The target is the 30S ribosome-binding factor RbfA from an unclassified Hydrogenobaculum.

Target sequence: MSKQKDMLKRTIEKEVANILVKDIENIPGFVTVNGVLLSEDGKNVLISISVLEKDKEDAVLKRLQSARDYIRHLLAKRIKTKSLPKIDFVVSKED

Starting nanobody, numbered sequentially along the chain: DVQLVESGGGLVNPGGSLRLSCAASGRTSRIFAMGWFRQAPGKEREFVVAISRLGTTKDAVSLEGRFTISRDNAKNTVYLQINSLRPEDTAVYYCASKELFDDDVSDDPEDYDYWGQGTLVTVSS

A model of the two together, with the target as the first chain:
């Protein structure tokens, strides 16, 4: 993975974590961003989250998926890019 | 948990084509990748092809590109297209899902967390 993709990956991880804390209302559980993967063509990004309350994982994921376009919009403004990858979320296993 | 259901198996003539489906249900939010394995009578389970949520694919080189995976993003379903079928392709085909978040679309069956019951493909000799 190129240095540019590594930097974008880290920036996305940081900014999404901030957006979830500050800008997304009514998340029904405690969410942590665990990591980010970018596709090789740079057009897709997958964001790994964990939810403290296991019984709320599906509800949290549904809330974040409903807000994907809004989150992507906020992220694009913070990274100042014309072309941000499409985002999606997955729930990771707890470590 | 995740439940995987394969379908589309059957009897086919050599040189034919077949399309298998695998539908995932349950806690599909945790699926990072899905793949196909097969097990012929008396042999170990072997890797066929896999695809991740990022669209990354990996296929077994020995199968010479005859096996193609695709994913329906809306339905949590993957498909296996099998072309130019040979008698040695006779096997039970298994769908599997992987939850570990990394950038590897593993060919190791031990990396897959959930498995379907399999669908039988028989190629006449």

Every structure and binding effect described here is computed, and none has been measured.

What does Thr56→Asp, in CDR2 of the starting nanobody, do to binding?

Prediction: Computed binding goes up. The starting design cannot be placed reliably on the target, whereas the mutant docks with Asp56 against Ser39 in a target loop. A short, polar side chain plausibly suits this loop, though there are no earlier contacts for comparison. This mutant becomes the running best.

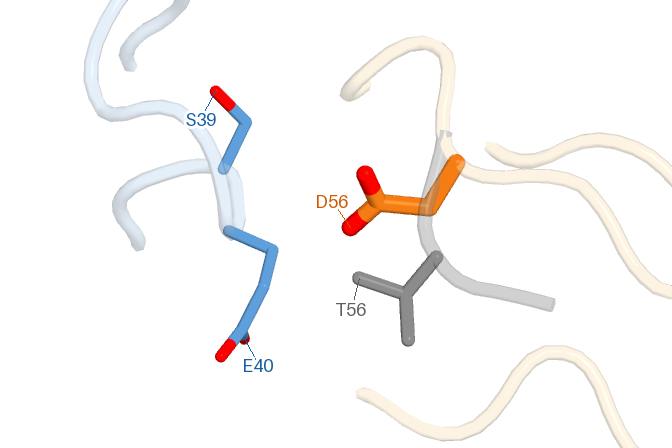
Thr56→Asp beside target Ser39 and Glu40, with the old side chain gray, the new one orange and target residues blue. Dashes in these pictures mark polar contacts in a single prediction; a bond that most other predictions lack is treated as absent in the text.

How does the running best respond to Ile31→Val in CDR1?

Prediction: The calculation strongly disfavors it. Ile31 only grazes target Val90, yet with one carbon fewer the nanobody has no dependable docking position. So light a contact does not explain the loss; isoleucine may help shape CDR1. Ile31 stays.

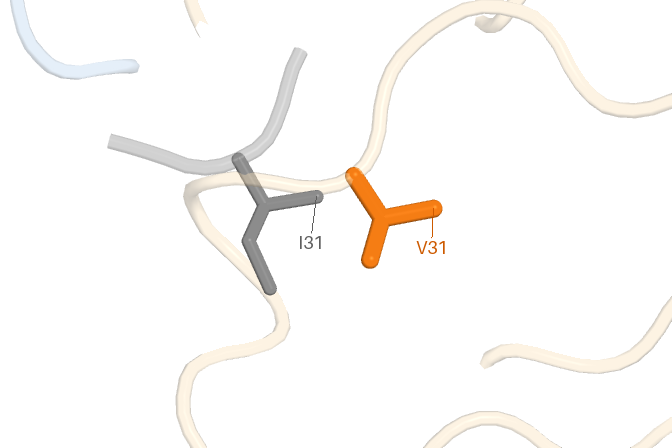
Ile31→Val, with no target residue near enough to be drawn.

What follows from Leu54→Ile + Glu99→Ser + Leu100→Lys, spanning CDR2 and CDR3?

Prediction: Computed binding goes down. In the running best, binder Leu54 lies against target Leu37, Leu38, Ser39, Asn44, Val45 and Leu46, while binder Glu99 rests on target Lys93 and Leu100 brushes it. The mutant's placement is uncertain, so the loss cannot be traced to any one mutation. The set is dropped.

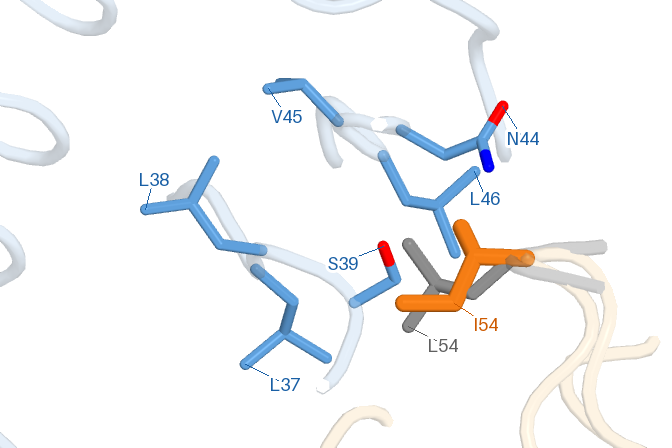
Leu54→Ile with target Leu37, Leu38, Ser39, Asn44, Val45 and Leu46.

And Leu100→Lys on its own?

Prediction: This mutant is favored by the calculation. Leu100 makes only glancing contact with target Lys93, and Lys100 has no lasting target contact, so no new interaction explains the gain. A little-buried position may simply suit a charged side chain better than a greasy one. Lys100 joins Asp56 in the running best.

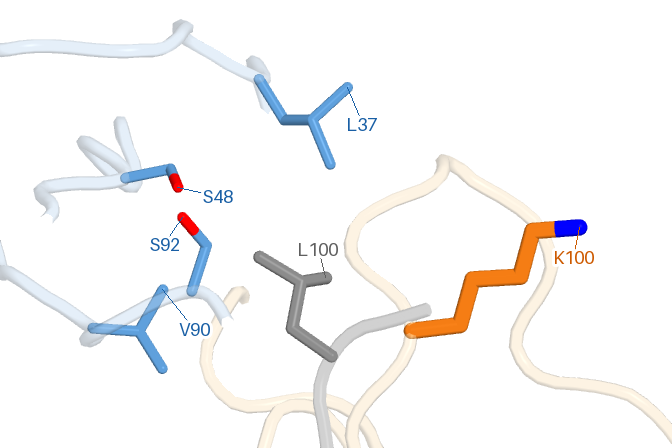
Leu100→Lys with target Leu37, Ser48, Val90 and Ser92.

With Lys100 in place, how does Leu54→Ile fare?

Prediction: It lowers computed binding. Ile54 keeps leucine's contacts with target Leu37, Ser39 and Leu46 but loses Leu38, Asn44 and Val45. Isoleucine branches closer to the backbone, which in this setting seems to limit its reach across the target's strands. The running best keeps Leu54.

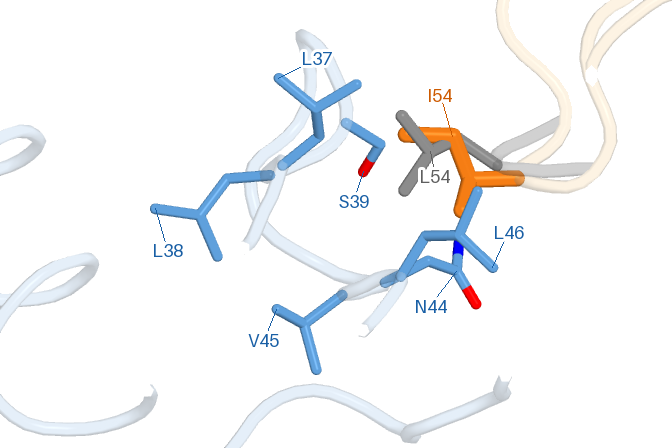
Leu54→Ile shown against target Leu37, Leu38, Ser39, Asn44, Val45 and Leu46.

What happens next door in CDR2, with Arg53→Tyr?

Prediction: Computed binding falls sharply. Arg53 lies on target Leu46 and Val90, and with tyrosine no reliable complex emerges. Arginine's flexible chain can cover hydrophobic residues while leaving its charged tip in water, which a rigid ring may be unable to imitate. Arg53 is retained.

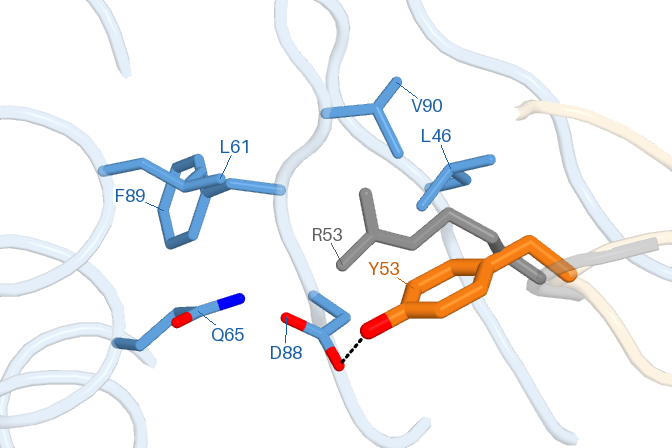
Arg53→Tyr with target Leu46, Leu61, Gln65, Asp88, Phe89 and Val90.

Where does Phe32→Leu + Glu99→Asp + Asp102→Tyr, in CDR1 and CDR3, leave the design?

Prediction: The combination is disfavored by the calculation. Phe32 covers target Leu37 and Leu46, but Leu32 reaches only Leu37. Asp99 still meets target Lys93, while Tyr102 gives up aspartate's light touch on Leu37. Binder Ser29 also loses its hydrogen bond to target Asp58, along with its backbone hydrogen bond and packing with Val91. CDR1 appears to loosen, though no single mutation can be blamed. None is kept.

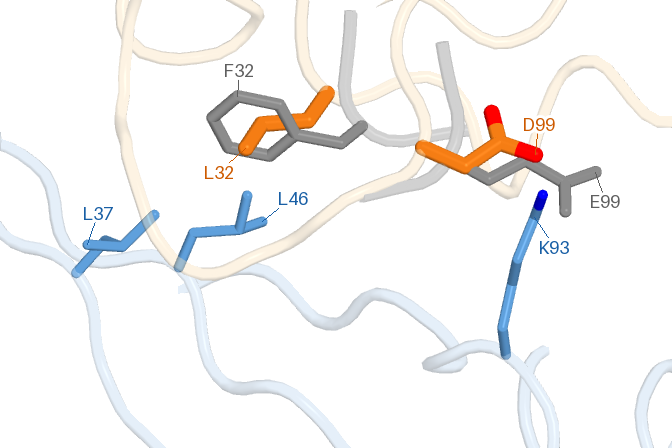
Phe32→Leu and Glu99→Asp with target Leu37, Leu46 and Lys93.

What is the effect of Glu99→Asp + Phe101→Leu + Asp102→Thr, all in CDR3?

Prediction: Computed binding decreases. Phe101 spreads over target Gly35, Val36, Leu37, Leu46, Ser48 and Val90, of which Leu101 retains only Leu37 and Val90. Asp99 stays against target Lys93, and Thr102 skims Leu37 as aspartate does. Reduced coverage of the strands is the visible change, but its cost is not separated from that of the other mutations. The running best stands.

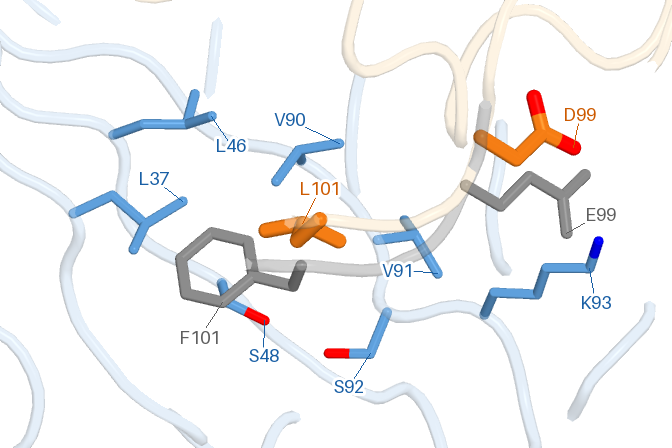
Phe101→Leu and Glu99→Asp with target Leu37, Leu46, Ser48, Val90 and Lys93.

Does Asp103→Gln in CDR3 make a difference?

Prediction: Computed binding is essentially unchanged. Asp103 sits at the fringe of target Leu37, while the longer, neutral Gln103 forms a hydrogen bond to the backbone of target Leu38. An exposed hydrogen bond largely replaces one with water, which may be why it adds so little. Asp103 remains.

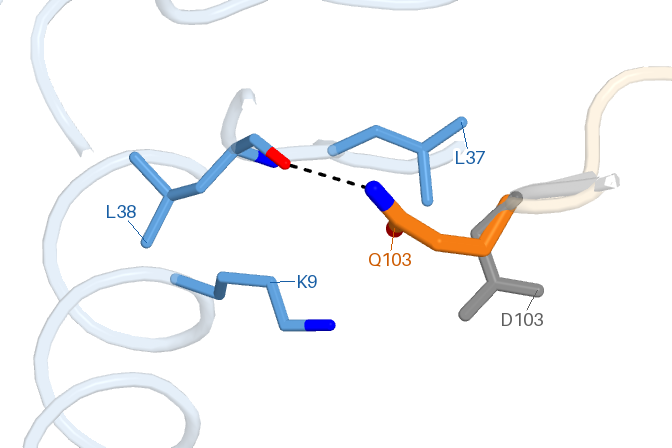
Asp103→Gln with target Lys9, Leu37 and Leu38.

How is Ser52→Asn + Leu54→Ile + Lys98→Leu, in CDR2 and CDR3, received?

Prediction: The calculation favors it. Asn52 lightly meets target Leu37, where serine has no persistent contact, and position 98 has none before or after. Ile54 now holds target Asn44 and Val45 as well as Leu37, Ser39 and Leu46, missing only Leu38 from leucine's footprint. Binder Ser29 also settles against target Asp58.

Since Leu54→Ile alone is disfavored on the same background, Asn52, Leu98 or both probably matter, perhaps by adjusting how the loops sit. All three mutations enter the running best.

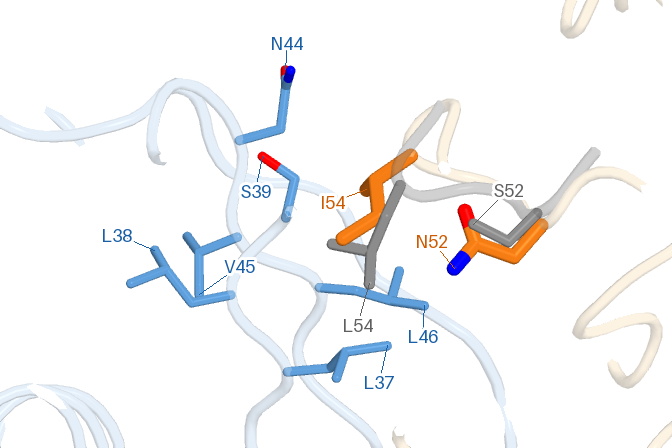
Leu54→Ile and Ser52→Asn with target Leu37, Leu38, Ser39, Asn44, Val45 and Leu46.

Back in CDR1, what comes of Phe32→Met?

Prediction: There is a large drop in computed binding. Met32 keeps target Leu46 but trades Leu37 for Val90. Binder Ser29 no longer rests against target Asp58 and Leu61, and binder Arg30 moves away from target Lys54. As with the mutant containing Leu32, Ser29 loses contacts, suggesting that the aromatic ring both covers the leucines and holds CDR1 in position. Phe32 is retained.

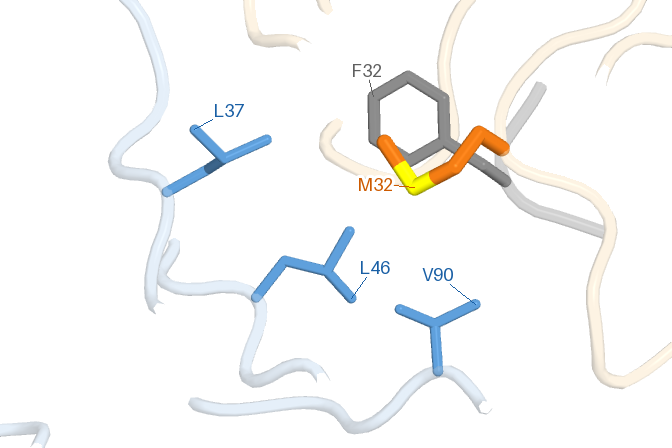
Phe32→Met with target Leu37, Leu46 and Val90.

How does Ser29→Ala, in the same loop, change things?

Prediction: Computed binding rises. Like serine, Ala29 nestles against target Asp58, Leu61 and Val91 and forms a backbone-to-backbone hydrogen bond with Val91. It also hydrogen-bonds to Asp58, using its own backbone. The hydroxyl therefore seems dispensable, and a methyl group may suit the hydrophobic neighbors better. The gain comes despite a lost salt bridge between binder Glu99 and target Lys93. Ala29 is carried forward.

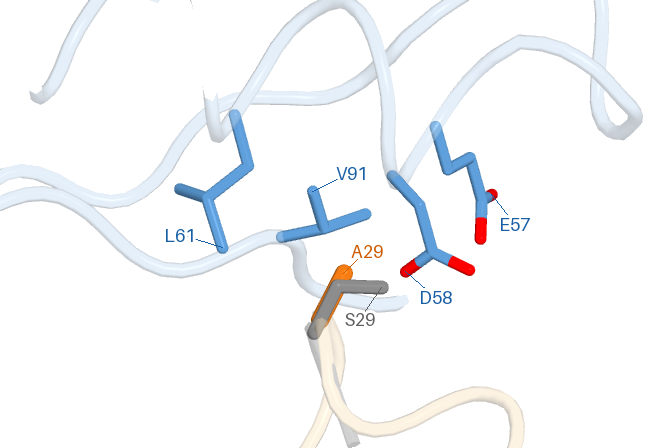
Ser29→Ala with target Glu57, Asp58, Leu61 and Val91.

What does Asp102→Ser do in CDR3?

Prediction: The calculation shows no real preference. Both side chains merely brush target Leu37, so the negative charge appears to contribute little at this edge of the interface. The running best keeps Asp102.

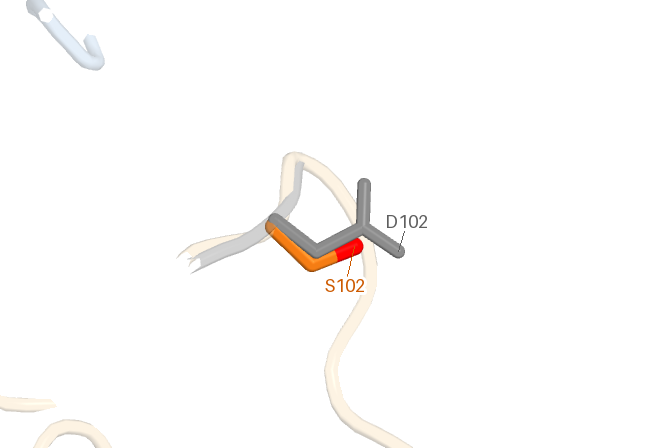
Asp102→Ser, with no target residue within drawing range.

What about Phe101→Val + Asp104→Glu + Val105→Ile, further CDR3 mutations?

Prediction: Computed binding holds about level. Val101 exchanges phenylalanine's broad coverage of the target's strands for faint contact with Val90 and Ser92. Positions 104 and 105 make no sustained target contact in either form. The contacts do not explain why so much packing can be lost without cost, a reminder that a wide footprint need not be indispensable. The set is not adopted.

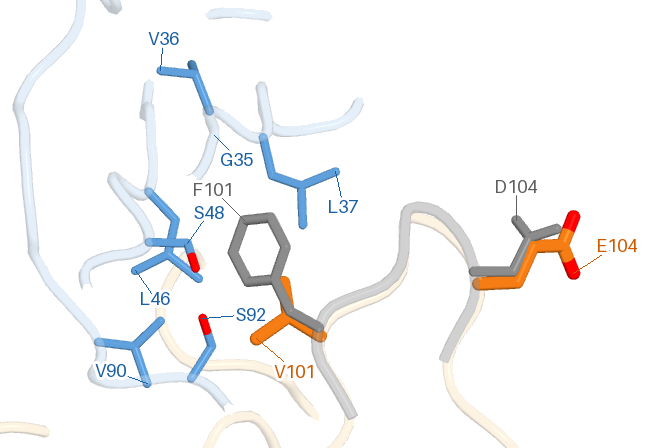
Phe101→Val and Asp104→Glu with target Gly35, Val36, Leu37, Leu46, Ser48, Val90 and Ser92.

What does Asp104→Glu do by itself?

Prediction: It leaves computed binding much as it is. Neither side chain engages the target steadily, and the charge is the same. This makes Glu104 an unlikely source of compensation in the previous mutant. Asp104 stays.

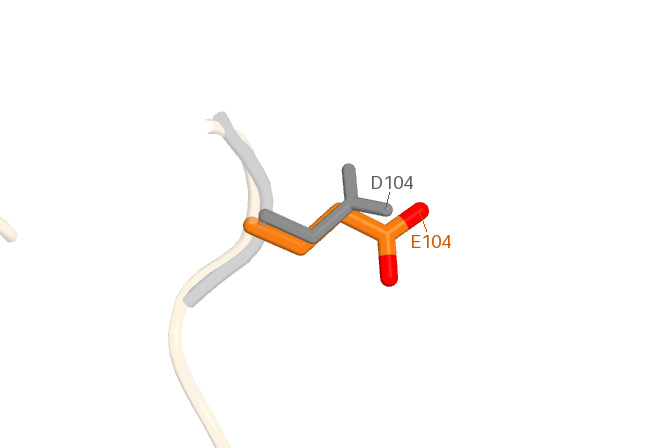
Asp104→Glu, with no target residue close enough to appear.

How does Phe101→Val + Pro109→Glu + Glu110→Asp, also within CDR3, compare with the running best?

Prediction: This mutant is disfavored. Val101 only skims target Leu37, Ser48, Val90 and Ser92, and binder Ile54 loses target Val45. Positions 109 and 110 have no stable target contact before or after. Because Val101 is tolerated in other company, its small size is an incomplete explanation; removing a proline may also make CDR3 floppier. These mutations are left behind.

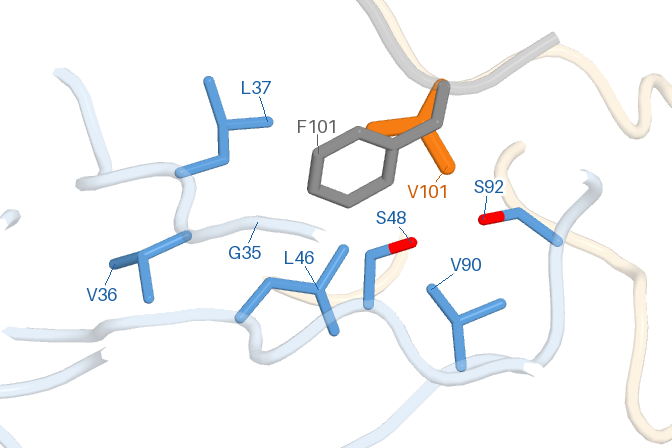
Phe101→Val with target Gly35, Val36, Leu37, Leu46, Ser48, Val90 and Ser92.

What is the outcome of Arg30→Lys in CDR1?

Prediction: Computed binding goes down steeply. Lys30 preserves arginine's salt bridge with target Glu57 and its contact with Val91, and is no longer close to the like-charged target Lys54. Binder Ile54 even gains target Leu38. However, binder Arg27 loses its hydrogen bond to the Lys54 backbone, and binder Ala29 loses both its hydrogen bond and its packing with target Asp58. Charge alone is apparently not enough, and arginine's longer, flat-tipped side chain may keep CDR1 seated. Arg30 is kept.

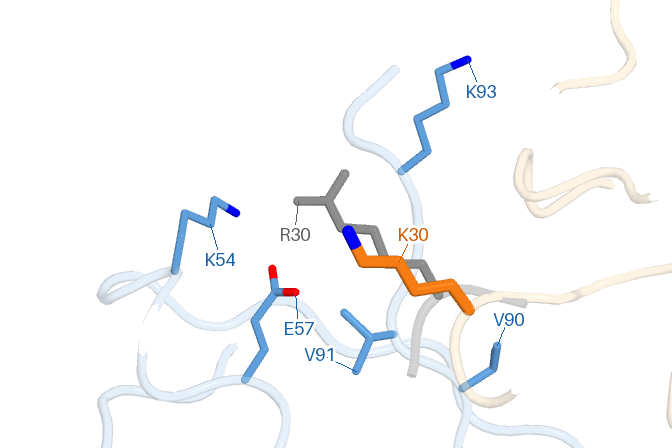
Arg30→Lys with target Lys54, Glu57, Val90, Val91 and Lys93.

The best design overall carries Ser29→Ala + Ser52→Asn + Leu54→Ile + Thr56→Asp + Lys98→Leu + Leu100→Lys. Its computed binding is far above that of the starting nanobody, and its interface is modelled with confidence.

Final sequence: DVQLVESGGGLVNPGGSLRLSCAASGRTARIFAMGWFRQAPGKEREFVVAINRIGDTKDAVSLEGRFTISRDNAKNTVYLQINSLRPEDTAVYYCASLEKFDDDVSDDPEDYDYWGQGTLVTVSS

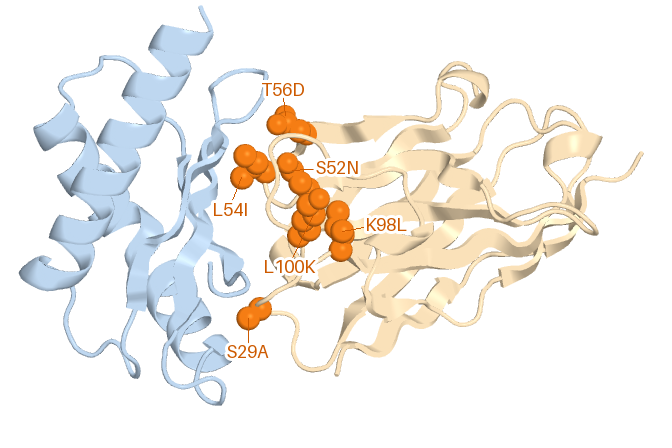
The whole final complex, with the target pale blue, the binder pale orange and side chains that differ from the start as orange spheres.

Against this target, the predictions favor a well-seated CDR1. That means a small alanine at binder position 29, against target Asp58, Leu61 and Val91, and an arginine at 30, paired with target Glu57. Binder Arg27 adds a hydrogen bond to the target's Lys54 backbone, and isoleucine is preferred to valine at 31.

They also favor covering the hydrophobic strand surface around target Leu37, Leu46 and Val90, using the binder's aromatic Phe32, the flexible chain of Arg53 and an aliphatic residue at 54. Isoleucine is favored there only when accompanied by Asn52 and Leu98. Binder Phe101 covers much of this surface too, although one mutant replaces it without computed loss.

At the margins, the predictions favor aspartate at binder position 56, which in the final model hydrogen-bonds to the backbone of target Glu40 despite their like charges, and lysine over leucine at 100. Binder Asp103 ends up in a salt bridge with target Lys9, but positions 102 to 104 each tolerate the polar replacement tried alone. The mutations the predictions most clearly advise against are Arg30→Lys, Ile31→Val, Phe32→Met and Arg53→Tyr, each of which loosens CDR1's modelled hold or leaves the whole complex uncertain.